# Substitutions in a minibinder against a NO VEIN C-terminal domain protein

The binder covers a helical face of its target, Protein NO VEIN C-terminal domain-containing protein, along with neighboring strand and loop residues and the C-terminal tail. This surface mixes hydrophobic and charged side chains.

Target sequence: MPRDAFGNLIKTDIFGKKIPKKQIKKEVIDENRRKGKAGEDTYRLSAALRGVEVERTGRGHDFIERERDILTGKVKKSTYVEVKSSSKAPLSEIQKKNKKKKSNYKVERVEPLFY

Starting binder, 87 residues: SASPIEILAMAAAGLRQLVSLAEKAGEDVSEHRLRTVREGLDILANMIDKQAARAPPSDADVLRLLRRRVRRLQRRLRRVLRRRRAA

Predicted complex (target, then binder):
């Protein structure tokens, strides 16, 4: 679905006719899915550039960064990462507490190029 | 701000440096790190393909060039991985 300069959905087609609400809802869901996937890919590319091993947790857009001992290959440190695909999204109260309390937790904000 | 093509090119340059280091390091670099670099190259290739599908025709040549460079990096890294498995 196209958006105007303010980010609002344009709910009419190029002929000025209203787009059905069901189609609007479907297209918004699809856009959010694309944005989430693009954010994950942006994060994973960034991790690769940093030389950091990452693993999907299977929950939302969460990953685990693993730091390994060079000699033994055993994991030295794991950091839980919540990836947000917007630089502006506020942290939930739980995320704020985790960020303050846990050295093995971080929120990584990424801005996907396109989605 | 950097354009999409500039961002993709910078990522390709960074991954090229990592591939070069992997080629020189031999067994000193872990296989986990090599797989991470491989995944990064695959993601970058997909991003370039998506940009090429939406970019104006004037960008087509530079995106094709960048895609070839990433493909060469993918081949180089596959050779590194093959040599480690054979050893």
């Amino acid at each position: 679905m196209p958006r105007d300069a303010f980010g609002n959905l344009i709910k009419t087609d190029i002929f000025g006719k209203k787009i059905p609400k069901k189609q609007i809802k479907k297209e918004v869901i699809d856009e959010n899915r694309r944005k989430g996937k693009a954010g994950e890919d942006t994060y994973r590319l960034s991790a690769a550039l940093r030389g950091v091993e990452v693993e999907r947790t299977g929950r939302g857009h969460d990953f685990i960064e693993r730091e390994r001992d060079i000699l033994t290959g055993k994991v030295k440190k794991s950091t839980y990462v919540e990836v947000k695909s917007s630089s502006k999204a506020p942290l939930s109260e739980i995320q704020k507490k985790n960020k303050k309390k846990k050295s093995n937790y971080k929120v990584e904000r990424v801005e996907p190029l396109f989605y | 701000s950097a354009s999409p093509i500039e961002i993709l090119a910078m990522a390709a340059a960074g991954l090229r440096q990592l591939v070069s280091l992997a080629e020189k390091a031999g067994e000193d670099v872990s296989e986990h790190r090599l797989r991470t670099v491989r995944e990064g190259l695959d993601i970058l290739a997909n991003m370039i393909d998506k940009q090429a599908a939406r970019a104006p025709p004037s960008d087509a040549d530079v995106l094709r060039l960048l895609r070839r460079r990433v493909r060469r990096l993918q081949r180089r890294l596959r050779r590194v991985l093959r040599r480690r498995r054979a050893a």

The first two of the binder's three helices form the interface, meeting the target helix from Asp41 to Leu49 and the tail at Leu113 and Phe114. All structures and binding outcomes here are computed, and none has been tested by experiment. Each trial alters the reference, meaning the best design so far, and is compared with it.

## Trial 1: L18F and L44Y

Binder Leu18, in helix 1, rests against target Leu49, and binder Leu44, in helix 2, meets target Leu45. My read on the prediction for L18F with L44Y is a large loss in affinity, so neither is kept.

The model cannot place this variant with confidence. Aromatic rings may crowd these leucine-to-leucine contacts, though either substitution could be responsible.

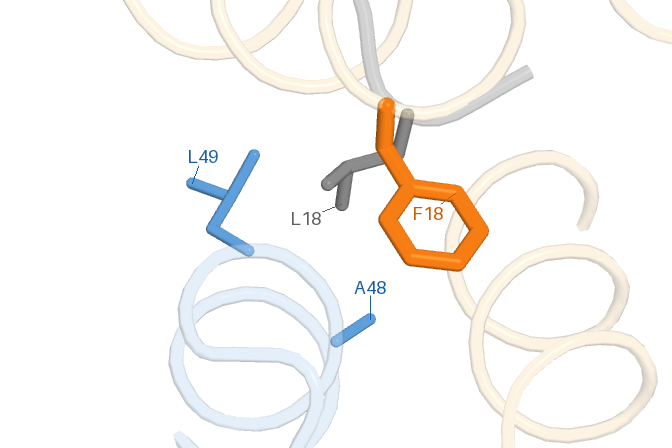
L18F near target Ala48 and Leu49, with the old side chain in gray, the new one in orange and target residues in blue. Only one of the repeated predictions is pictured each time, with dashes for its possible hydrogen bonds; some don't hold up in repeat predictions, and the text doesn't count them.

## Trial 2: L15Y and I43L

Binder Leu15, in helix 1, touches target Ala48 and Leu49, while Ile43, in helix 2, lies against target Asp41 and Arg44. The L15Y/I43L variant is predicted to bind far more weakly than the reference and is dropped.

No reliable complex emerges. Burying a tyrosine hydroxyl in a nonpolar patch could be costly, but this trial cannot separate that from the change at position 43.

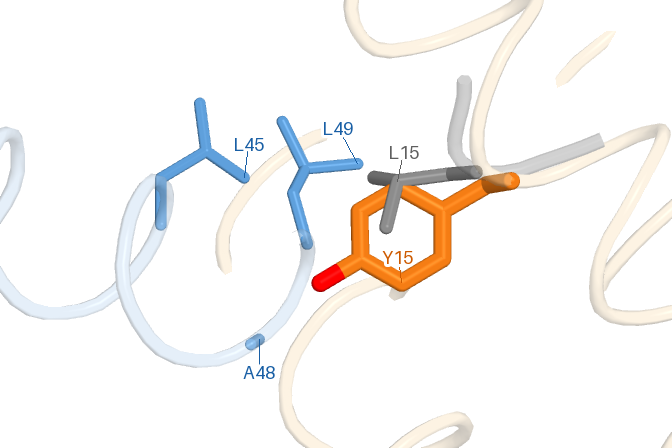
L15Y beside target Leu45, Ala48 and Leu49.

## Trial 3: L15I

Binder Leu15, in contact with target Ala48 and Leu49, becomes its isomer. With L15I, the design likely falls below the reference in predicted binding, so leucine stays.

Ile15 still reaches Leu49 but loses Ala48. Isoleucine branches next to the backbone, a shape that probably fits this patch less well despite being similarly hydrophobic.

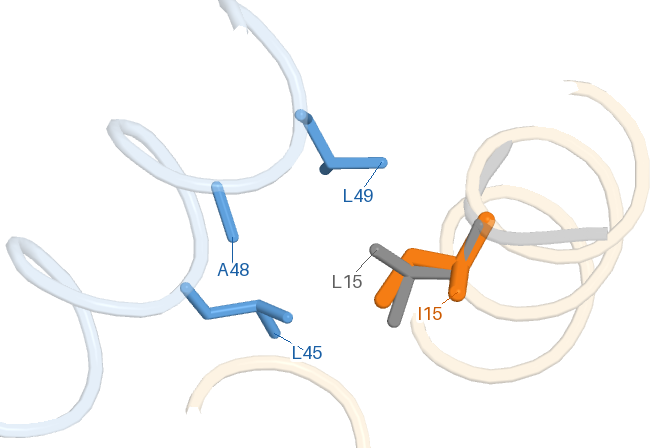
L15I with target Leu45, Ala48 and Leu49.

## Trial 4: D28P

Binder Asp28 sits in the loop between helices 1 and 2 and has no lasting contact with the target. Should the binder carry D28P, its affinity is expected to rise. This variant becomes the reference.

Pro28 makes no lasting contact either, and binder Met47 loses touch with target Thr42, so the contacts do not explain the gain. Proline restricts backbone motion and may steady the loop.

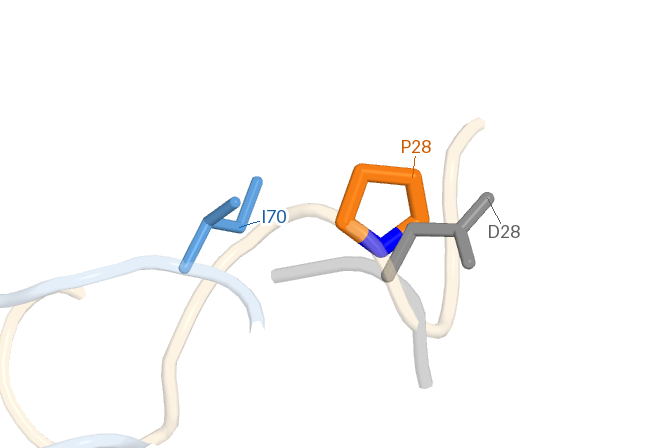
D28P and target Ile70.

## Trial 5: I43F

Binder Ile43, lying against target Asp41 and Arg44, is exchanged for an aromatic residue. The I43F change seems to hurt predicted binding badly and is discarded.

The binding mode becomes uncertain. A rigid phenyl ring may be too large for the space beside these charged residues on the target helix.

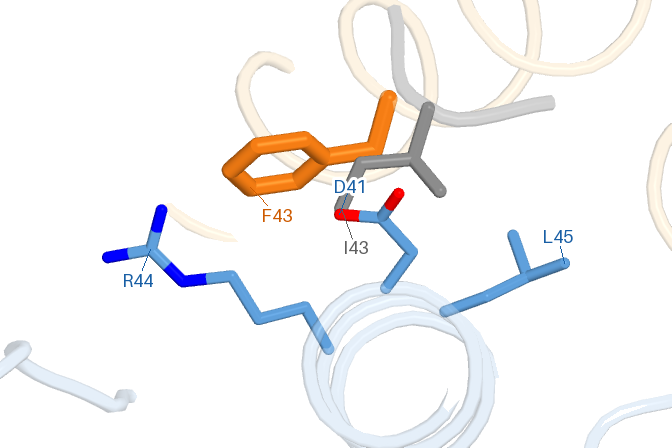
I43F facing target Asp41, Arg44 and Leu45.

## Trial 6: L15M

Consider L15M, which replaces the binder leucine touching target Ala48 and Leu49. Relative to the reference, computed affinity is essentially unchanged, and Leu15 remains.

Met15 reaches both target residues, although binder Gln51 parts from target Phe114. A flexible, nonpolar chain can apparently fill much the same space as leucine.

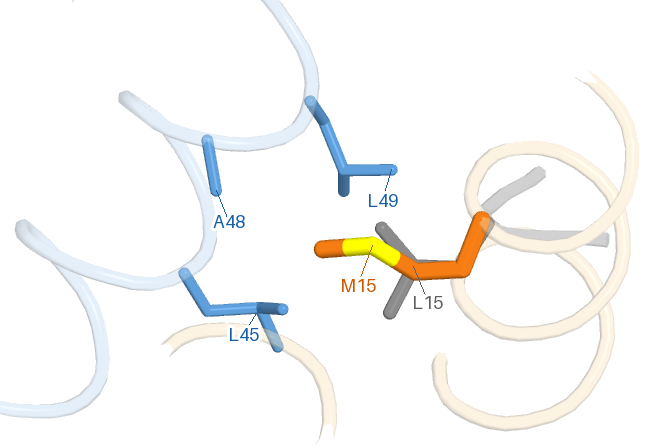
L15M alongside target Leu45, Ala48 and Leu49.

## Trial 7: L15N and E39K

Binder Leu15 covers target Ala48 and Leu49, and Glu39, in helix 2, forms a salt bridge with target Arg44. My read on L15N with E39K is a steep drop in predicted affinity, and both are set aside.

The model finds no convincing arrangement of the pair of proteins. Asparagine brings a polar amide to a hydrophobic patch, and lysine puts a positive charge near Arg44. Either could account for the loss.

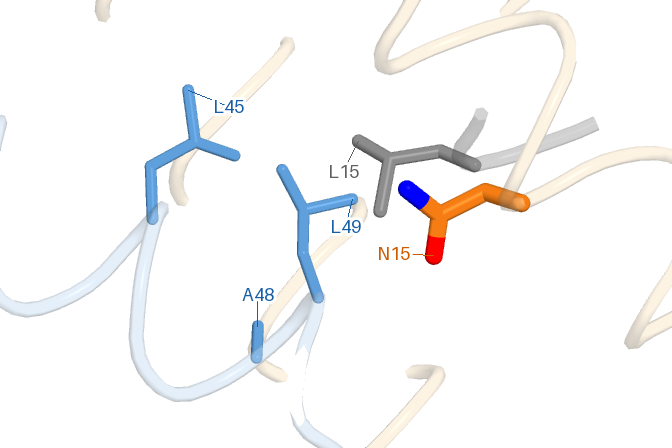
L15N near target Leu45, Ala48 and Leu49.

## Trial 8: R33Y

Binder Arg33, early in helix 2, only grazes target Gly51 in the current reference. The R33Y variant is predicted to be the stronger binder and becomes the reference, with Pro28 retained.

Tyr33 lies against Ile70 in a target loop. Binder Ser30 gains a backbone-to-backbone hydrogen bond with that same isoleucine, and binder Thr36 now meets target Gly51. The ring probably gives Ile70 a broad nonpolar partner and helps seat this end of the binder.

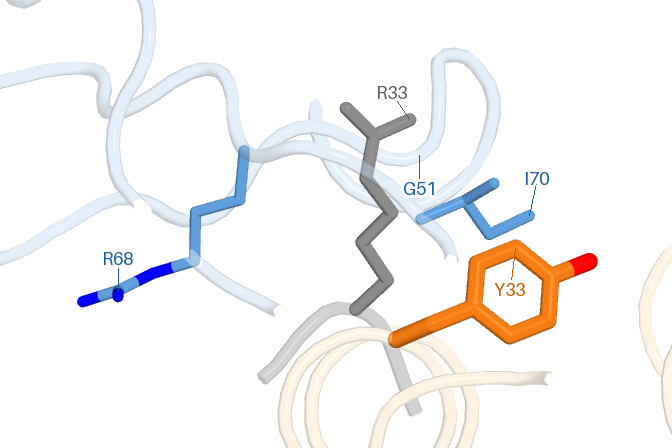
R33Y among target Gly51, Arg68 and Ile70.

## Trial 9: V29A and Q51E

Binder Val29, in the loop, touches target Ile70, and Gln51, in helix 2, touches target Phe114. With V29A and Q51E, the design likely stands level with the reference in predicted binding, so neither is adopted.

Ala29 only brushes Ile70, while Glu51 keeps the Phe114 contact. Binder Leu21 now reaches Ile70, and Pro4 and Leu8 reach Phe114, but Ile7 leaves target Leu113 and Lys50 leaves Phe114. These shifts may roughly cancel.

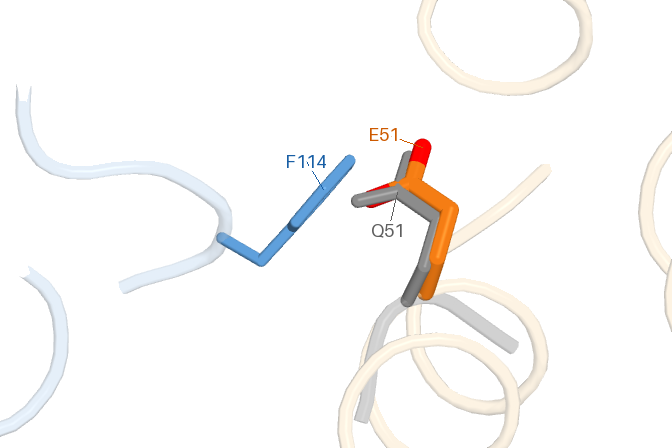
Q51E next to target Phe114.

## Trial 10: L15K

In the current reference, binder Leu15 contacts target Leu49. Should the binder carry L15K, its affinity is expected to fall sharply, and the substitution is not kept.

No dependable placement results. Lysine resembles the tolerated methionine in being long and flexible, so the likely problem is its charge, which is expensive to bury against a nonpolar surface.

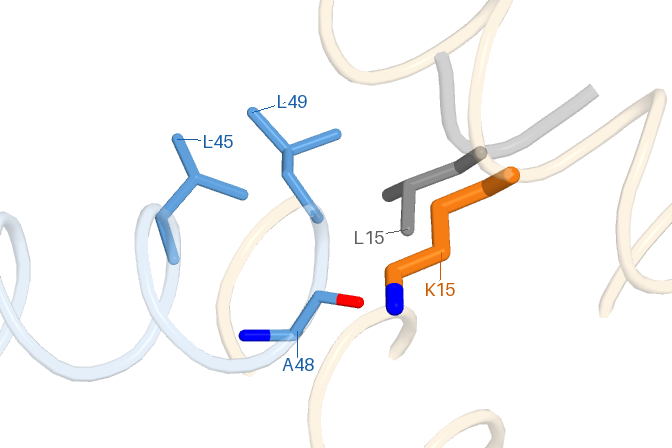
L15K by target Leu45, Ala48 and Leu49.

## Trial 11: L15A and E39F

Binder Leu15 meets target Leu49, and binder Glu39 pairs with target Arg44. Together, L15A and E39F seem to hurt modeled binding severely, leaving the reference as it is.

The complex is again poorly defined. Alanine may leave a gap in the hydrophobic patch, while phenylalanine cannot form the salt bridge. Their separate costs are unknown.

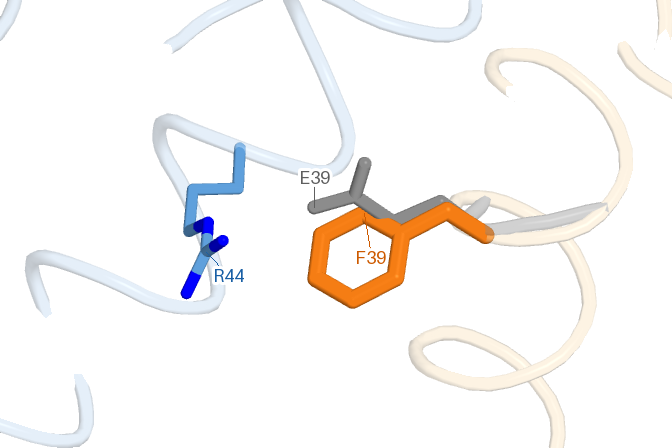
E39F opposite target Arg44.

## Trial 12: A11V

Consider A11V in helix 1, where the binder's alanine makes only glancing contact with target Leu45 and Leu49. Relative to the reference, predicted affinity is greatly lowered, so Ala11 stays.

Val11 does engage both leucines, but binder Leu44 loses target Leu45 and binder Thr36 loses target Gly51. The larger side chain may act as a wedge that holds helix 2 away from the target.

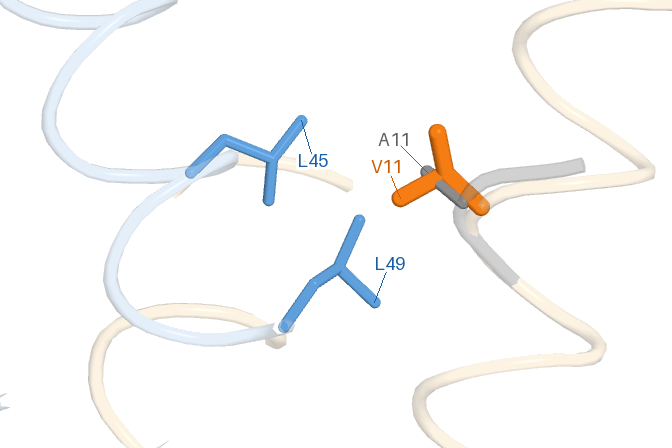
A11V with target Leu45 and Leu49.

## Trial 13: A25L and Q51Y

Binder Ala25, late in helix 1, has no consistent target contact, while binder Gln51 rests against target Phe114. My read on A25L with Q51Y is a gain in predicted affinity. Both join Pro28 and Tyr33 in the new reference.

Leu25 reaches target Ile70, as does binder Leu21, and Tyr51 meets Phe114. Fuller hydrophobic cover of Ile70 and an aromatic partner for Phe114 are both plausible causes, and neither substitution can take the credit alone.

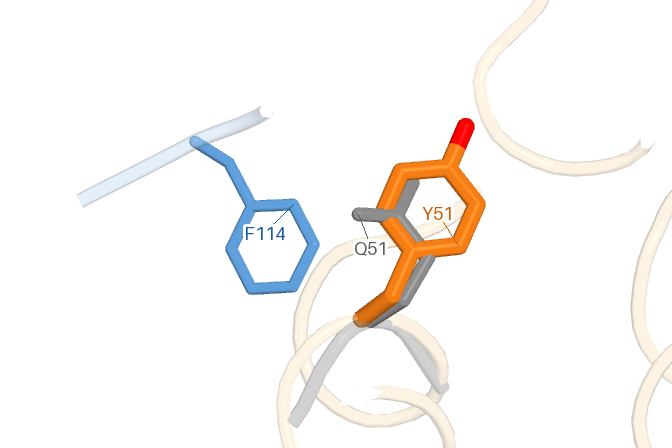
Q51Y beside target Phe114.

## Trial 14: L18K

Binder Leu18, which touches target Leu49, is exchanged for a charged residue. The L18K variant is predicted to bind about as well as the reference and is not carried forward.

Lys18 still lies against Leu49 and also hydrogen bonds to its backbone. Binder Leu15 regains target Ala48, while Leu25 loses target Ile70. Unlike position 15, this site appears to let lysine use its hydrocarbon stem while finding a polar partner for its tip.

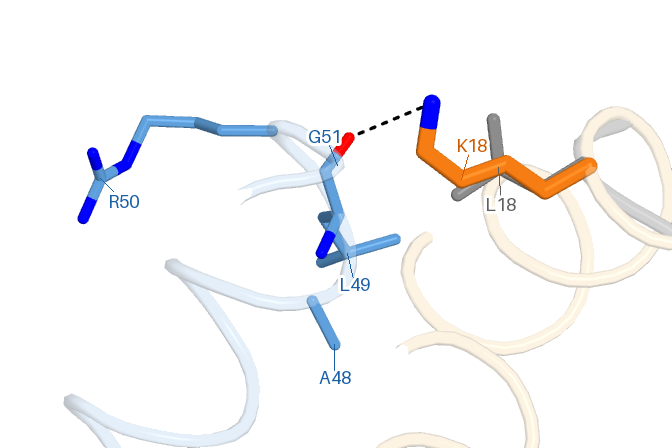
L18K near target Ala48, Leu49, Arg50 and Gly51.

## Trial 15: R83A

Binder Arg83, in helix 3, makes no persistent contact with the target. With R83A, the design likely matches the reference in computed binding, and arginine is retained.

Ala83 also stays clear of the target. The position is probably too remote for its charge or size to matter much.

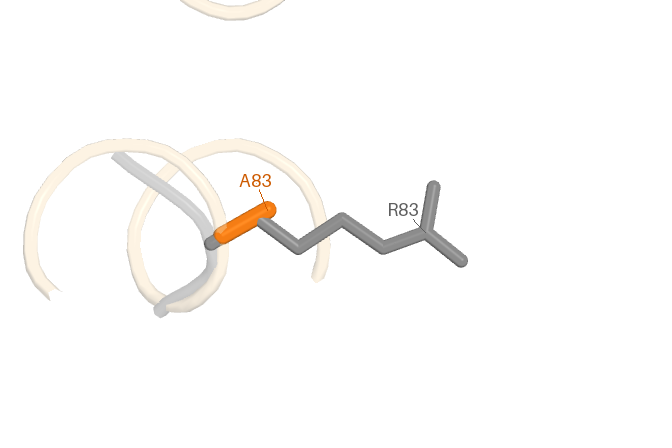
R83A, with no target residue close enough to be drawn.

## Trial 16: L15F and D61P

Binder Leu15 touches target Leu49, and Asp61, in helix 3, has no regular target partner. Should the binder carry L15F and D61P, its affinity is expected to hold steady. The reference is unchanged.

Phe15 spans target Leu45, Ala48 and Leu49, binder Ile43 gains Leu45, and Pro61 stays off the interface. Position 15 evidently has room for a nonpolar ring. This suggests that tyrosine's hydroxyl, more than its ring, could have been a liability in trial 2, though both trials include a second substitution.

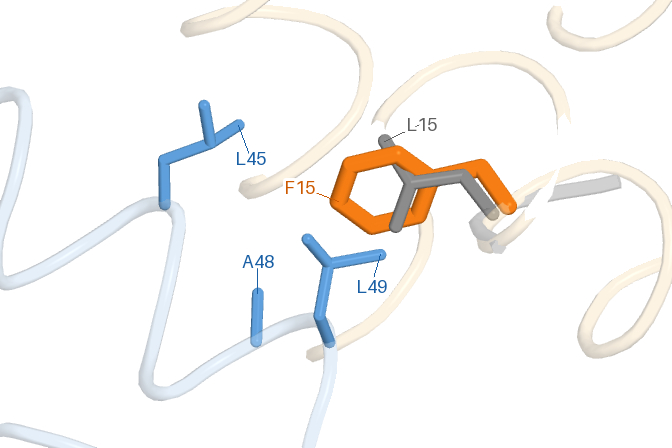
L15F against target Leu45, Ala48 and Leu49.

## Trial 17: K50R

Binder Lys50, in helix 2, lies against target Phe114. The K50R change seems to make little difference to predicted binding, so lysine stays.

Arg50 forms a salt bridge with target Asp41 and a hydrogen bond to the Phe114 backbone. Binder Pro4, Leu8 and Met47 gain contact with Phe114, while Leu8 loses target Leu113. The new polar bonds may only repay the cost of displacing water and fixing a flexible side chain.

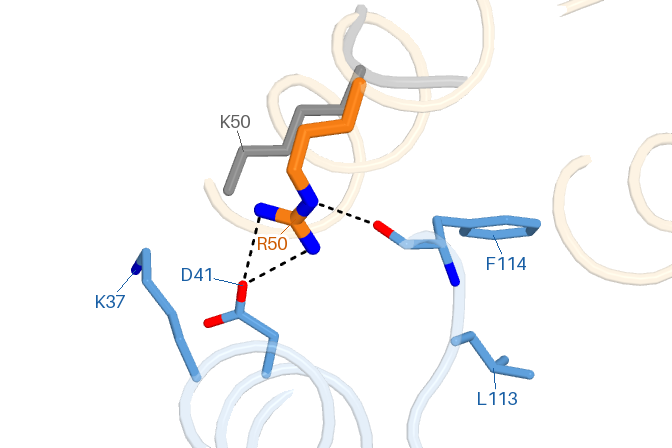
K50R among target Lys37, Asp41, Leu113 and Phe114.

## Trial 18: I43L

Consider I43L by itself, at the binder position facing target Asp41 and Arg44. Relative to the reference, modeled affinity is neither clearly raised nor lowered, and Ile43 is kept.

Leu43 keeps both contacts and adds target Leu45. Binder Thr36 loses target Ala48, and the salt bridge from binder Glu39 to Arg44 disappears, so that bridge may not be essential. The result also points toward L15Y as the main problem in trial 2, although the reference has changed since then.

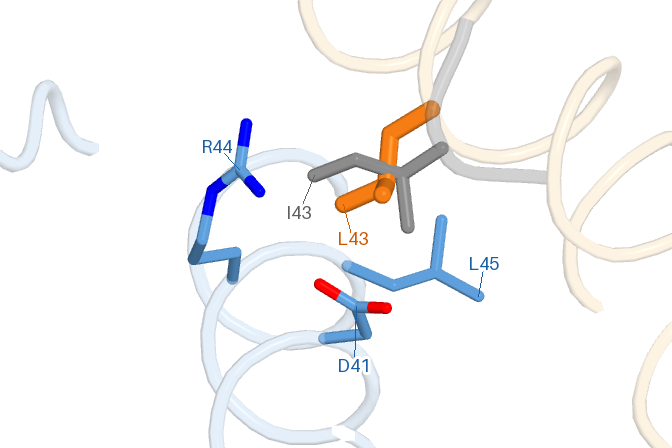
I43L beside target Asp41, Arg44 and Leu45.

## Trial 19: M47I

Binder Met47, in helix 2, contacts target Leu45. My read on M47I is no real difference in predicted affinity, so methionine remains.

Ile47 touches target Phe114 in place of Leu45. Trading one hydrophobic partner for another probably leaves the balance about even.

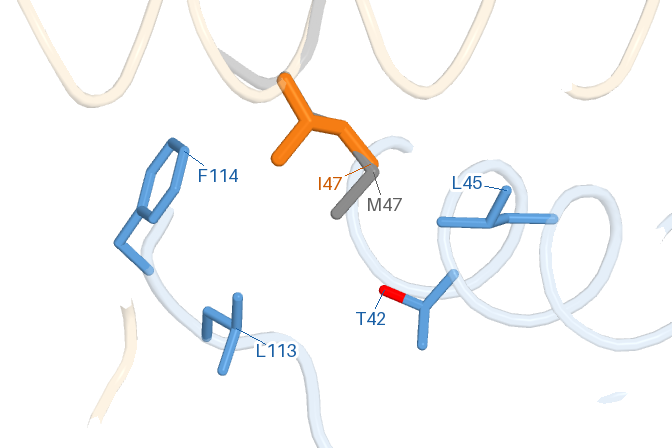
M47I with target Thr42, Leu45, Leu113 and Phe114.

## The resulting design

The best design overall is the reference from trial 13, carrying A25L, D28P, R33Y and Q51Y. It is predicted to bind far better than the starting binder, and its interface is modeled with confidence.

Final sequence: SASPIEILAMAAAGLRQLVSLAEKLGEPVSEHYLRTVREGLDILANMIDKYAARAPPSDADVLRLLRRRVRRLQRRLRRVLRRRRAA

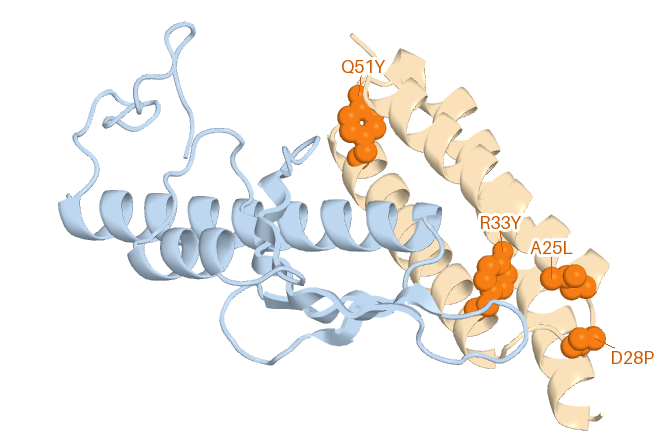
The whole final complex, with the target in pale blue, the binder in pale orange and side chains that differ from the start as orange spheres.

## What this target wants from a binder

On the target helix, the predictions favor closely fitted nonpolar side chains over Leu45, Ala48 and Leu49. Binder position 11 favors alanine over valine. Position 15 suits leucine, accepts methionine and apparently phenylalanine, and disfavors isoleucine and especially lysine. Leu18, Thr36, Leu44 and Met47 complete this patch, with lysine tolerated at 18 and isoleucine at 47. Beside target Asp41 and Arg44, position 43 takes isoleucine or leucine but not phenylalanine. Glu39 complements Arg44, though it is never replaced on its own.

At the target's Ile70 loop, the predictions favor Tyr33, accompanied by Leu21, Leu25 and a backbone hydrogen bond from Ser30. Proline is favored at 28 despite making no lasting contact. At the tail, binder Ile7 and Leu8 cover target Leu113, while Lys50, Tyr51 and Arg54 surround Phe114, with Arg54 also hydrogen bonding to the backbone of target Tyr115. Leu25 and Tyr51 are supported only as a pair.

The modeled outcomes argue against burying charge at 15 or adding bulk at 11 and 43. Added contacts alone do not ensure a predicted gain, particularly when they displace existing ones.